Side-chain recognition in a minibinder for a sugar phosphate isomerase/epimerase

Target, a sugar phosphate isomerase/epimerase from Eubacteriales (possibly one domain of it): MKIGYTAWSWLQDEYNNWEPVSHLPKRDFEQSLRDLKDCGYKYMENFNIVSEIYQNAGEEFENVMKKYNMEFVCIYHYLTDDFKKDMAIADRCVRFAREHGFTLMNLEPPRKKPGQIVSNEELQLVCDRADAIARLCGENGIQLNLHPHWGTYIEVEAQIDFFLSRMKEDIGLCLDTAHTVLCGMEPMYLFDKYLRMKKVRYVHLKDINGDPDSYPEYPPRRFRALGQGIIDFPGVLSVLKRYGYDGYLTVELDFNRINNYESARTSRKYIRDVLGM

Starting binder: GDDDLSDADLLRLARKLQPFVRHMGYMSDDEFDDETVKRAVRILRGDPAFGRRVLDIFKHEGAEYAWWLLQKRLL

Folding the sequences together gives this model.
């Protein structure tokens, strides 16, 4: 199994920040490579925006990845209410993957409104849209994986089962350990089920605190670096090994206690010292 | 203190959340329109303790957490 990190949090999000931040996305991207290399990661996932940042950049992307001996392995995309735009971005991501020799894309389902109960018709719409992207990916040698995700149309086992039953094109799952818990499911059970079905083709490792009441308005604020929460990662690892999973284990964290580097370092240390990897 | 919530800060908060919700795909341009911005400002002004909390969270935690606080009263 290959240890990676999704480094989207190094890239500036002018929408998320109150004060203006750096408008030097290539410098921020290079900083993420430097930090991750120093922490001991070799593999990177990042958001779809990287395909725009390095669009038409010649050898620049290959050169910066080689400079830090890092491999870009997966691009992360998401569905919104604007499928024409989503499809255009998916096409750019697939061209970027072909140009730079990586073969994985993760897809986040559409965000739902708070309190929305997602209907079967809405789930079918997600299936139809995911099928279009999966077809584009498959025609270009890219494995698409759906990421079941808190606050989206696909959060729980029943919705995952509906989605998989309706897909016409080949698609896998990116299972996230912390989103699984946040959505009320048991990671070892959920991983065992979909690994047995040969559908788990990518993994996000993220921890979560044990207090469901700590952030009632925004439950994702419970997410933690590996070893700072309640998830039984040795147990999850044992399930992955049982089914011969040899793919990526990609660490993610949304909220840092200190900064991006310290979160990445903390999680890498846990994987080495506790998981023996 | 009590001078922490200017009308300019409240409008800036609501105006920064508008493109954020669109960018994240939470709401379309038609759903988060100028009337929604005005309603958000009224909510924040009408409860200054809540308005201070939303602003502080946006500044220190980011727009998404601030949005999840505000949306419970806005929607």
């Amino acid at each position: 199994m290959k240890i990676g990190y999704t480094a989207w949090s190094w890239l500036q999000d002018e929408y998320n920040n109150w004060e203006p931040v750096s408008h030097l996305p290539k410098r921020d991207f290079e900083q993420s490579l430097r930090d991750l290399k120093d922490c001991g990661y070799k593999y990177m996932e990042n958001f779809n925006i990287v395909s725009e940042i390095y669009q038409n950049a010649g050898e620049e992307f290959e050169n910066v990845m080689k400079k830090y001996n890092m491999e870009f392995v997966c691009i992360y995309h998401y569905l919104t209410d604007d499928f024409k735009k989503d499809m255009a971005i998916a096409d750019r991501c697939v061209r970027f993957a072909r140009e730079h020799g990586f073969t994985l894309m993760n897809l986040e389902p559409p965000r739902k409104k708070p309190g929305q109960i997602v209907s079967n018709e809405e789930l079918q719409l997600v299936c139809d849209r995911a099928d279009a992207i999966a077809r584009l990916c498959g025609e270009n040698g890219i494995q698409l994986n759906l990421h079941p995700h808190w606050g989206t149309y696909i959060e729980v086992e029943a919705q995952i089962d509906f989605f998989l039953s309706r897909m016409k094109e080949d698609i896998g799952l990116c299972l996230d350990t912390a989103h699984t818990v946040l959505c009320g499911m048991e990671p070892m059970y959920l991983f065992d089920k979909y690994l047995r079905m040969k559908k788990v083709r990518y993994v996000h490792l993220k921890d979560i605190n044990g207090d469901p009441d700590s952030y009632p308005e925004y439950p994702p604020r419970r997410f933690r670096a590996l070893g700072q929460g309640i998830i039984d990662f040795p147990g999850v690892l044992s399930v992955l090994k049982r089914y011969g999973y040899d793919g990526y284990l990609t660490v993610e964290l949304d909220f840092n206690r200190i900064n991006n580097y310290e979160s990445a370092r903390t999680s890498r240390k846990y994987i080495r010292d506790v998981l023996g990897m | 203190g009590d001078d922490d919530l200017s009308d300019a800060d409240l409008l800036r908060l609501a105006r920064k959340l508008q493109p954020f919700v669109r960018h994240m795909g939470y709401m379309s341009d038609d759903e988060f329109d100028d009337e929604t911005v005005k309603r958000a400002v009224r909510i924040l002004r009408g409860d200054p303790a809540f308005g201070r909390r939303v602003l502080d969270i946006f500044k220190h935690e980011g727009a998404e957490y601030a949005w999840w606080l505000l949306q419970k009263r806005l929607l």

Every structure, and every gain, loss or tie described here, was computed rather than measured.

Design 1. The binder edit p.Tyr26Ile was expected to reduce affinity sharply. Loop residue Tyr26 had lain against target Arg111 and hydrogen-bonded to it, whereas the variant could not be placed reliably. A flat ring probably suited the arginine's planar, charged end better than a branched aliphatic group did.

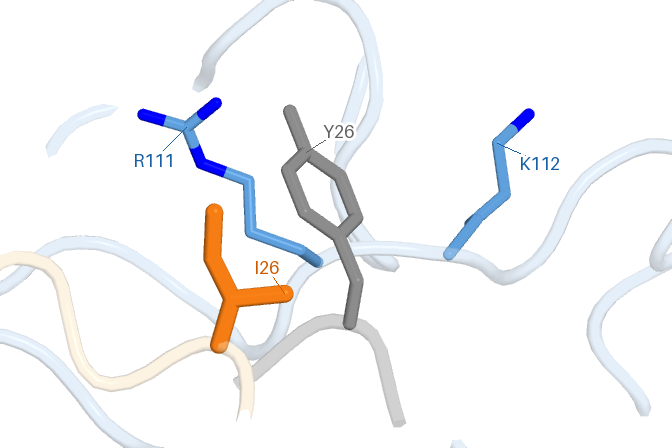
The edit p.Tyr26Ile near target Arg111 and Lys112, with the old side chain gray, the new one orange and target residues blue. These views use one predicted model apiece and draw its polar contacts as dashes; the description keeps to bonds found in a majority of the models.

Design 2. Combining p.Phe58Tyr and p.Tyr65Leu gave a far poorer predicted binder. In the parent sequence, Phe58 (helix 3) met target Trp18, and Tyr65 (helix 4) rested on target Tyr215, Tyr218 and Arg221. No dependable complex emerged, and either the added hydroxyl or the lost ring could have been responsible.

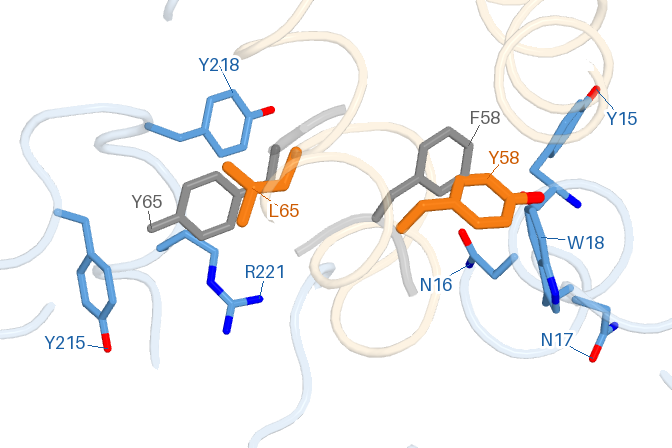
The edits p.Phe58Tyr and p.Tyr65Leu with target Trp18, Tyr215, Tyr218 and Arg221.

Design 3. With p.Phe20Leu, p.Tyr26Trp and p.Glu64Asp, the modelled interface deteriorated. Binder Leu20 still touched target Tyr15, and binder Trp26 still touched target Arg111, though without the hydrogen bond. The shorter Asp64 traded a salt bridge to target Arg111 for one to Arg221, and backbone bonds from binder positions 63 and 64 to target Asn16 were lost. No single edit could be blamed.

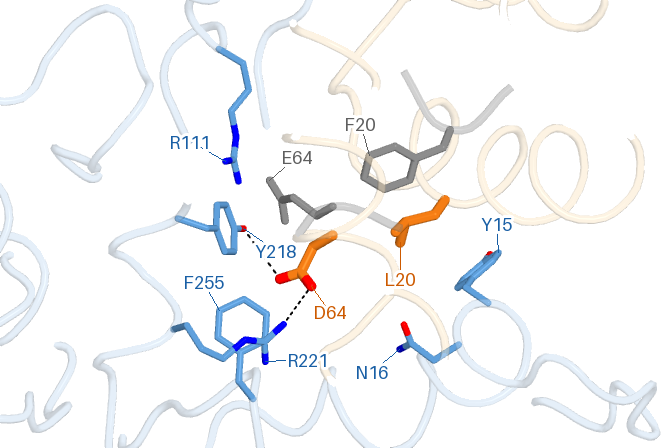
The edits p.Glu64Asp and p.Phe20Leu with target Tyr15, Asn16, Arg111 and Arg221.

Design 4. The set p.Arg53Glu, p.Phe58Asn and p.Ala63Pro ranked far lower, with no credible binding arrangement. Each edit offered a possible cause. Binder Glu53 put an acid where arginine had paired with target Glu217, Asn58 removed a ring from target Trp18, and Pro63 lacked the amide hydrogen at a position whose backbone had bonded to target Asn16.

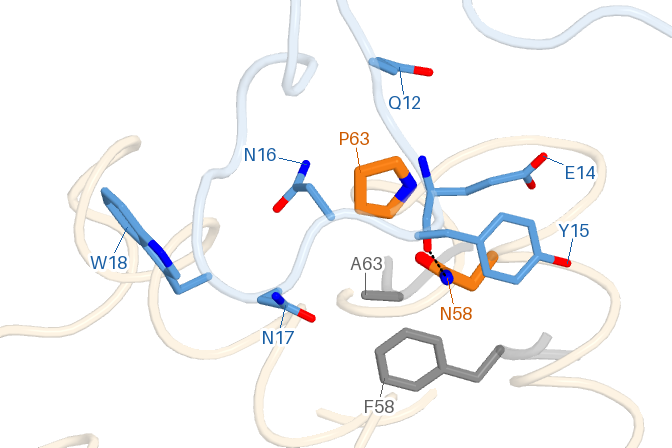
The edits p.Ala63Pro and p.Phe58Asn with target Tyr15, Asn16 and Trp18.

Design 5. Together, p.Arg53His, p.Ala63Tyr and p.Tyr65Phe were expected to reduce affinity greatly. Binder His53 kept a hydrogen bond, but no salt bridge, to target Glu217, and binder Phe65 lost target Tyr215. The bulky Tyr63 reached target Gln12 and Tyr15, but the binder shifted, bringing its Glu64 near the like charge of target Asp254. The new contacts apparently did not offset these disturbances.

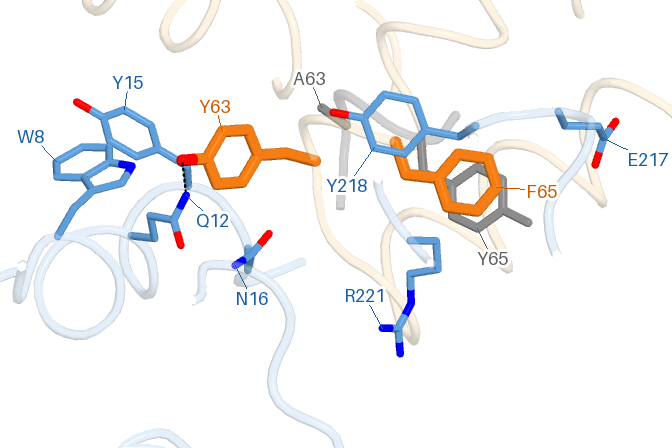
The edits p.Ala63Tyr and p.Tyr65Phe with target Gln12, Tyr15, Asn16 and Tyr218.

Design 6. The pair p.Arg53Lys and p.Leu55Phe ranked lower than the parent sequence. Both helix 3 positions kept their target partners, Glu217 and Trp18 respectively. However, the backbone bonds of binder Ala63 and Glu64 to target Asn16 were partly lost, suggesting an indirect cost.

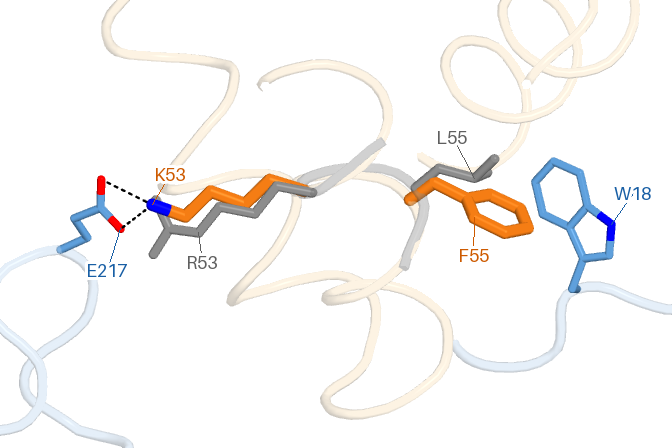
The edits p.Arg53Lys and p.Leu55Phe with target Glu217 and Trp18.

Design 7. With p.His23Phe, p.Glu64Asp and p.Gln71Ser, the modelled interface improved, and this design became the parent sequence. In helix 1, His23 had touched only target Tyr15; in a shifted pose, Phe23 nestled among target Trp8, Leu11, Gln12, Tyr15, Phe47 and Ile49. Binder Asp64 kept its hydrogen bond to target Tyr218 but lost the Arg111 salt bridge, and binder Ser71 only grazed target Pro114. Filling a largely hydrophobic pocket plausibly drove the gain, although no edit was isolated.

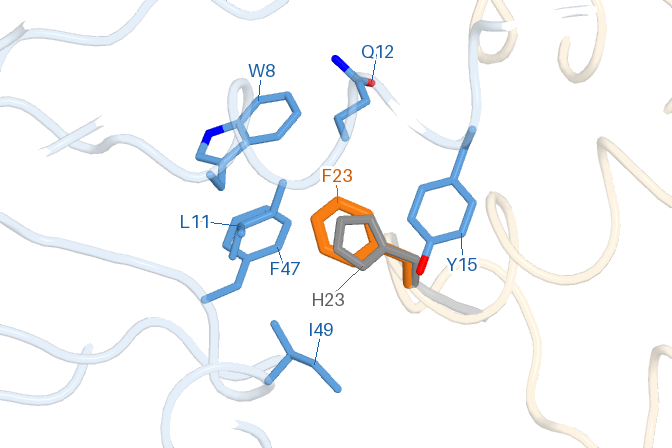
The edit p.His23Phe with target Trp8, Leu11, Tyr15, Phe47 and Ile49, the old binder overlaid on the new pose.

Design 8. On its own, p.Arg53Lys left predicted affinity essentially unchanged and was not retained. Lysine preserved the salt bridge to target Glu217, so either positive side chain seemed adequate. This cast suspicion on p.Leu55Phe in design 6, although the parent sequence differed.

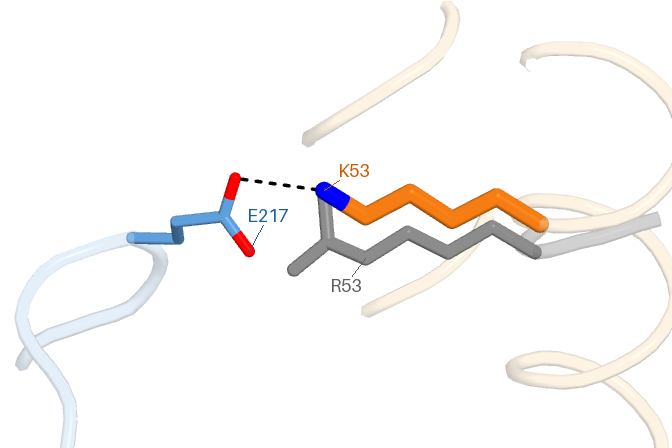
The edit p.Arg53Lys beside target Glu217.

Design 9. The combination p.Phe23Arg, p.Glu31Asp and p.Asp64Glu was a much poorer predicted binder, and its placement was uncertain. Putting a charge into the hydrophobic pocket held by binder Phe23 was the likeliest cause. The other edits, which changed the length of acids facing target Asp81 and Tyr218, may also have contributed.

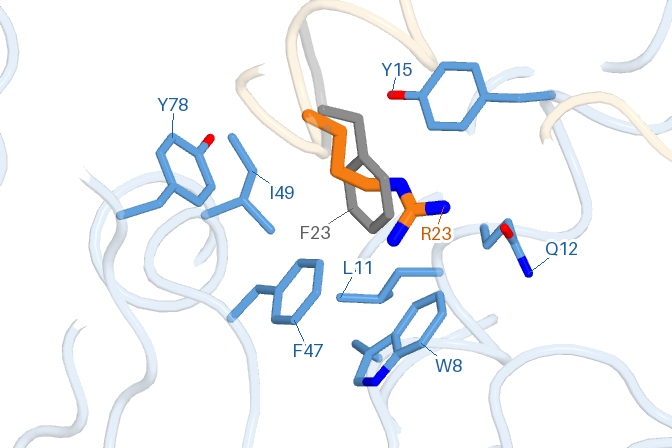
The edit p.Phe23Arg, overlaid on the earlier pose, with target Trp8, Leu11, Tyr15, Phe47 and Ile49.

Design 10. After p.Glu31Met, the ranking scarcely moved, and the parent sequence stood. Methionine kept this binder loop against target Asp81 while removing a close pairing of like charges. Any benefit may have been cancelled elsewhere, as binder Lys16 and Phe20 let go of target Glu19 and Gln12, respectively.

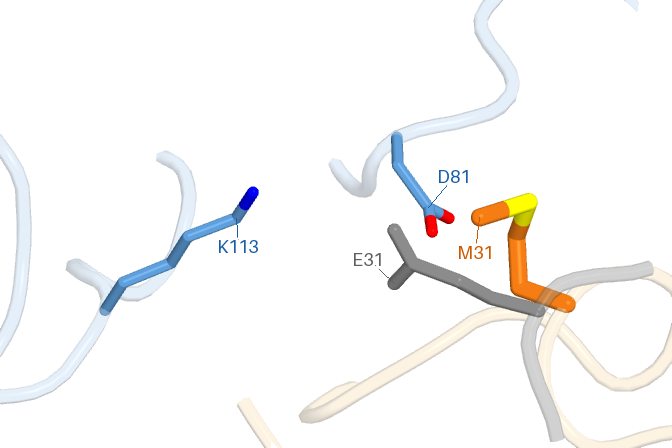
The edit p.Glu31Met with target Asp81 and Lys113.

Design 11. The edits p.Lys16Gln and p.Glu61Asn were expected to reduce affinity severely, and no trustworthy complex was obtained. Binder Lys16 had bonded to the backbone of target Asn17 and Glu19, while binder Glu61 had formed a salt bridge with target Arg221. The shorter, neutral amides presumably could not replace one or both of these charged groups.

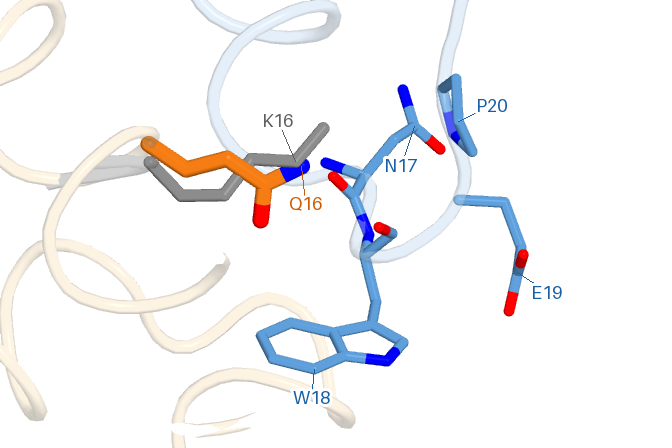
The edit p.Lys16Gln, overlaid on the earlier pose, with target Asn17, Trp18 and Glu19.

Design 12. A variant carrying p.Met27Arg, p.Asp64Glu and p.Lys72Asn ranked far lower and lacked a well-defined pose. Binder Met27 and Lys72 had only brushed the target, whereas Asp64 had bonded to target Tyr218. Glu64 had been accommodated in the starting binder, so the contacts did not readily explain the drop.

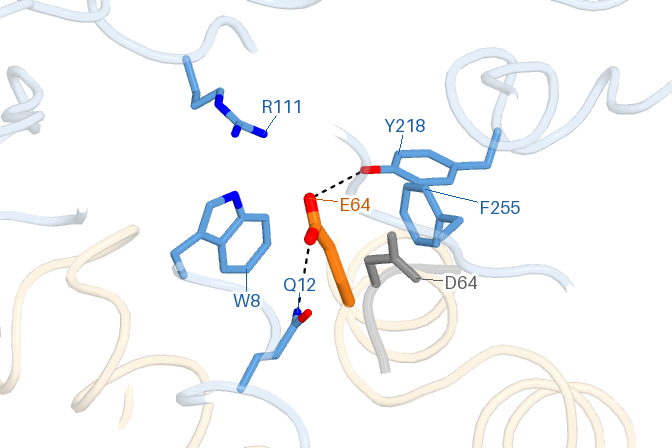
The edit p.Asp64Glu with target Arg111, Tyr218 and Phe255.

Design 13. The single edit p.Lys72Tyr yielded a poorer predicted binder. In helix 4, lysine had lightly touched target Pro114 and Glu217, and tyrosine made fuller contact with Pro114. Losing a positive charge near Glu217 may have outweighed that packing.

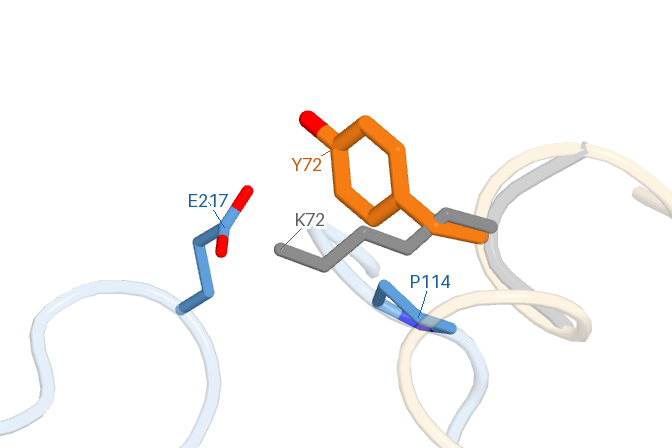
The edit p.Lys72Tyr with target Pro114 and Glu217.

Design 14. With p.Phe20Thr, the modelled interface deteriorated markedly. Binder Phe20 had covered target Gln12 and Tyr15, but threonine hardly reached Tyr15, and binder Phe23 lost target Leu11 and Ile49. A small polar residue probably gave too little hydrophobic support to seat helix 1.

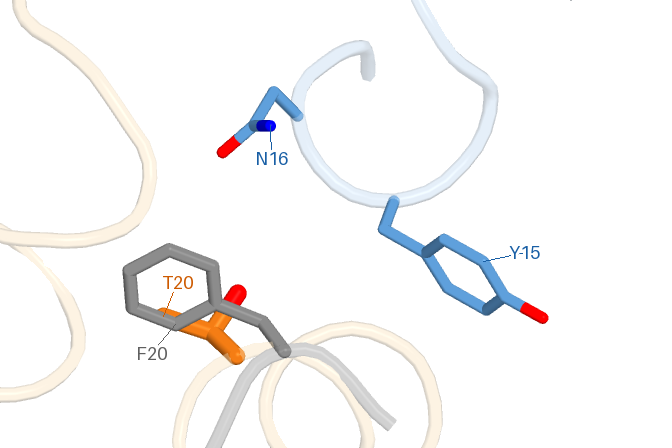
The edit p.Phe20Thr with target Tyr15 and Asn16, the old binder overlaid on the new pose.

Design 15. Introduced alone, p.Tyr26Trp was expected to enhance affinity and joined the parent sequence. Both rings lay against target Arg111, and no new partner accounted for the gain. The broader indole may have offered a stronger cation–π interaction, consistent with the poor showing of isoleucine in design 1.

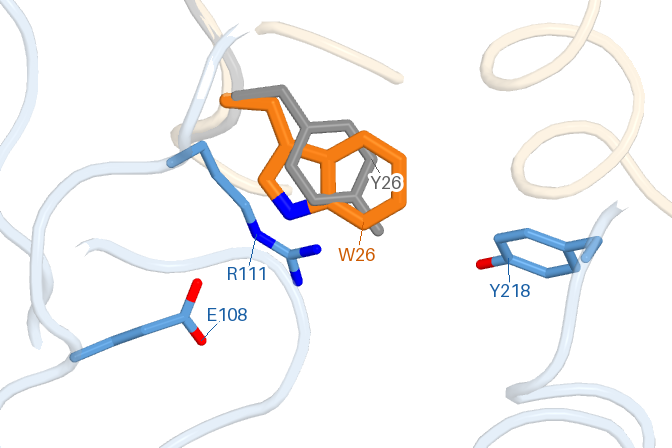
The edit p.Tyr26Trp with target Glu108, Arg111 and Tyr218.

Design 16. The pair p.Pro19Ile and p.Phe20Leu ranked higher and was carried forward. Binder Ile19 added target Glu14 to proline's contact with Tyr15, and binder Leu20 stayed on Tyr15. Binder Lys16 and Ala63 also closed on that ring, and binder Glu31 paired with target Lys113, although binder Glu61 lost its salt bridge to target Arg221. Better enclosure of Tyr15, or a more regular helix without proline, could explain the joint gain. Two edits from design 3 had now appeared in improved designs, suggesting that context mattered.

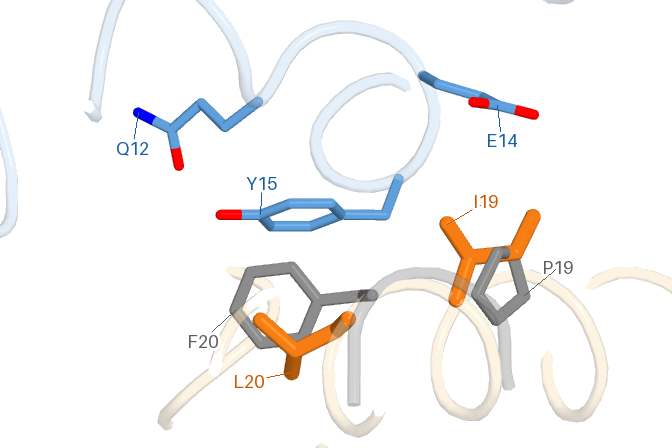
The edits p.Pro19Ile and p.Phe20Leu with target Gln12, Glu14 and Tyr15.

Design 16 was the best overall and ranked far above the starting binder, with a confidently modelled interface. It carried p.Pro19Ile, p.Phe20Leu, p.His23Phe, p.Tyr26Trp, p.Glu64Asp and p.Gln71Ser.

Final binder: GDDDLSDADLLRLARKLQILVRFMGWMSDDEFDDETVKRAVRILRGDPAFGRRVLDIFKHEGADYAWWLLSKRLL

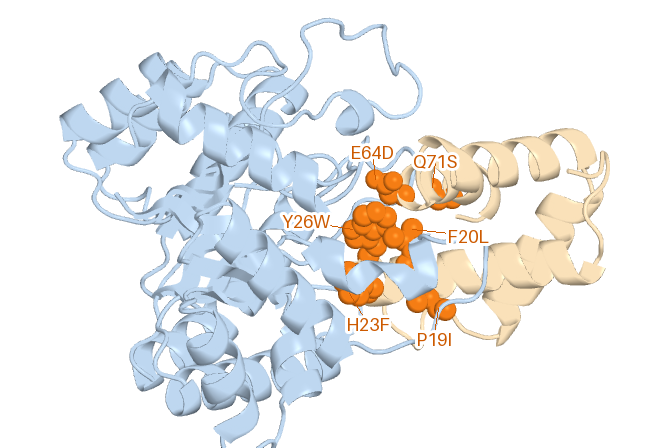
The final complex, with the target pale blue, the binder pale orange and side chains differing from the start as orange spheres.

For this target, the predictions favored a hydrophobic face on binder helix 1: phenylalanine at 23 against target Leu11, Tyr15 and Phe47, and sizeable nonpolar residues at 19 and 20 around Tyr15. They favored a broad aromatic ring at binder position 26 for target Arg111. Binder Leu13, Leu55 and Phe58 covered target Trp18, while binder Tyr65 and Trp68 met target Tyr218. Around these sat binder Lys16, bonded to the target backbone, a positive residue at 53 for target Glu217, a small Ala63 beside target Asn16, and Asp64 between target Tyr218 and Arg221.

The single edits that the predictions most clearly disfavored were isoleucine at binder position 26, threonine at 20 and tyrosine at 72. Charge at 23, an acid at 53, proline or bulk at 63, and neutral amides at 16 and 61 also looked best avoided, though each was tried only alongside other edits.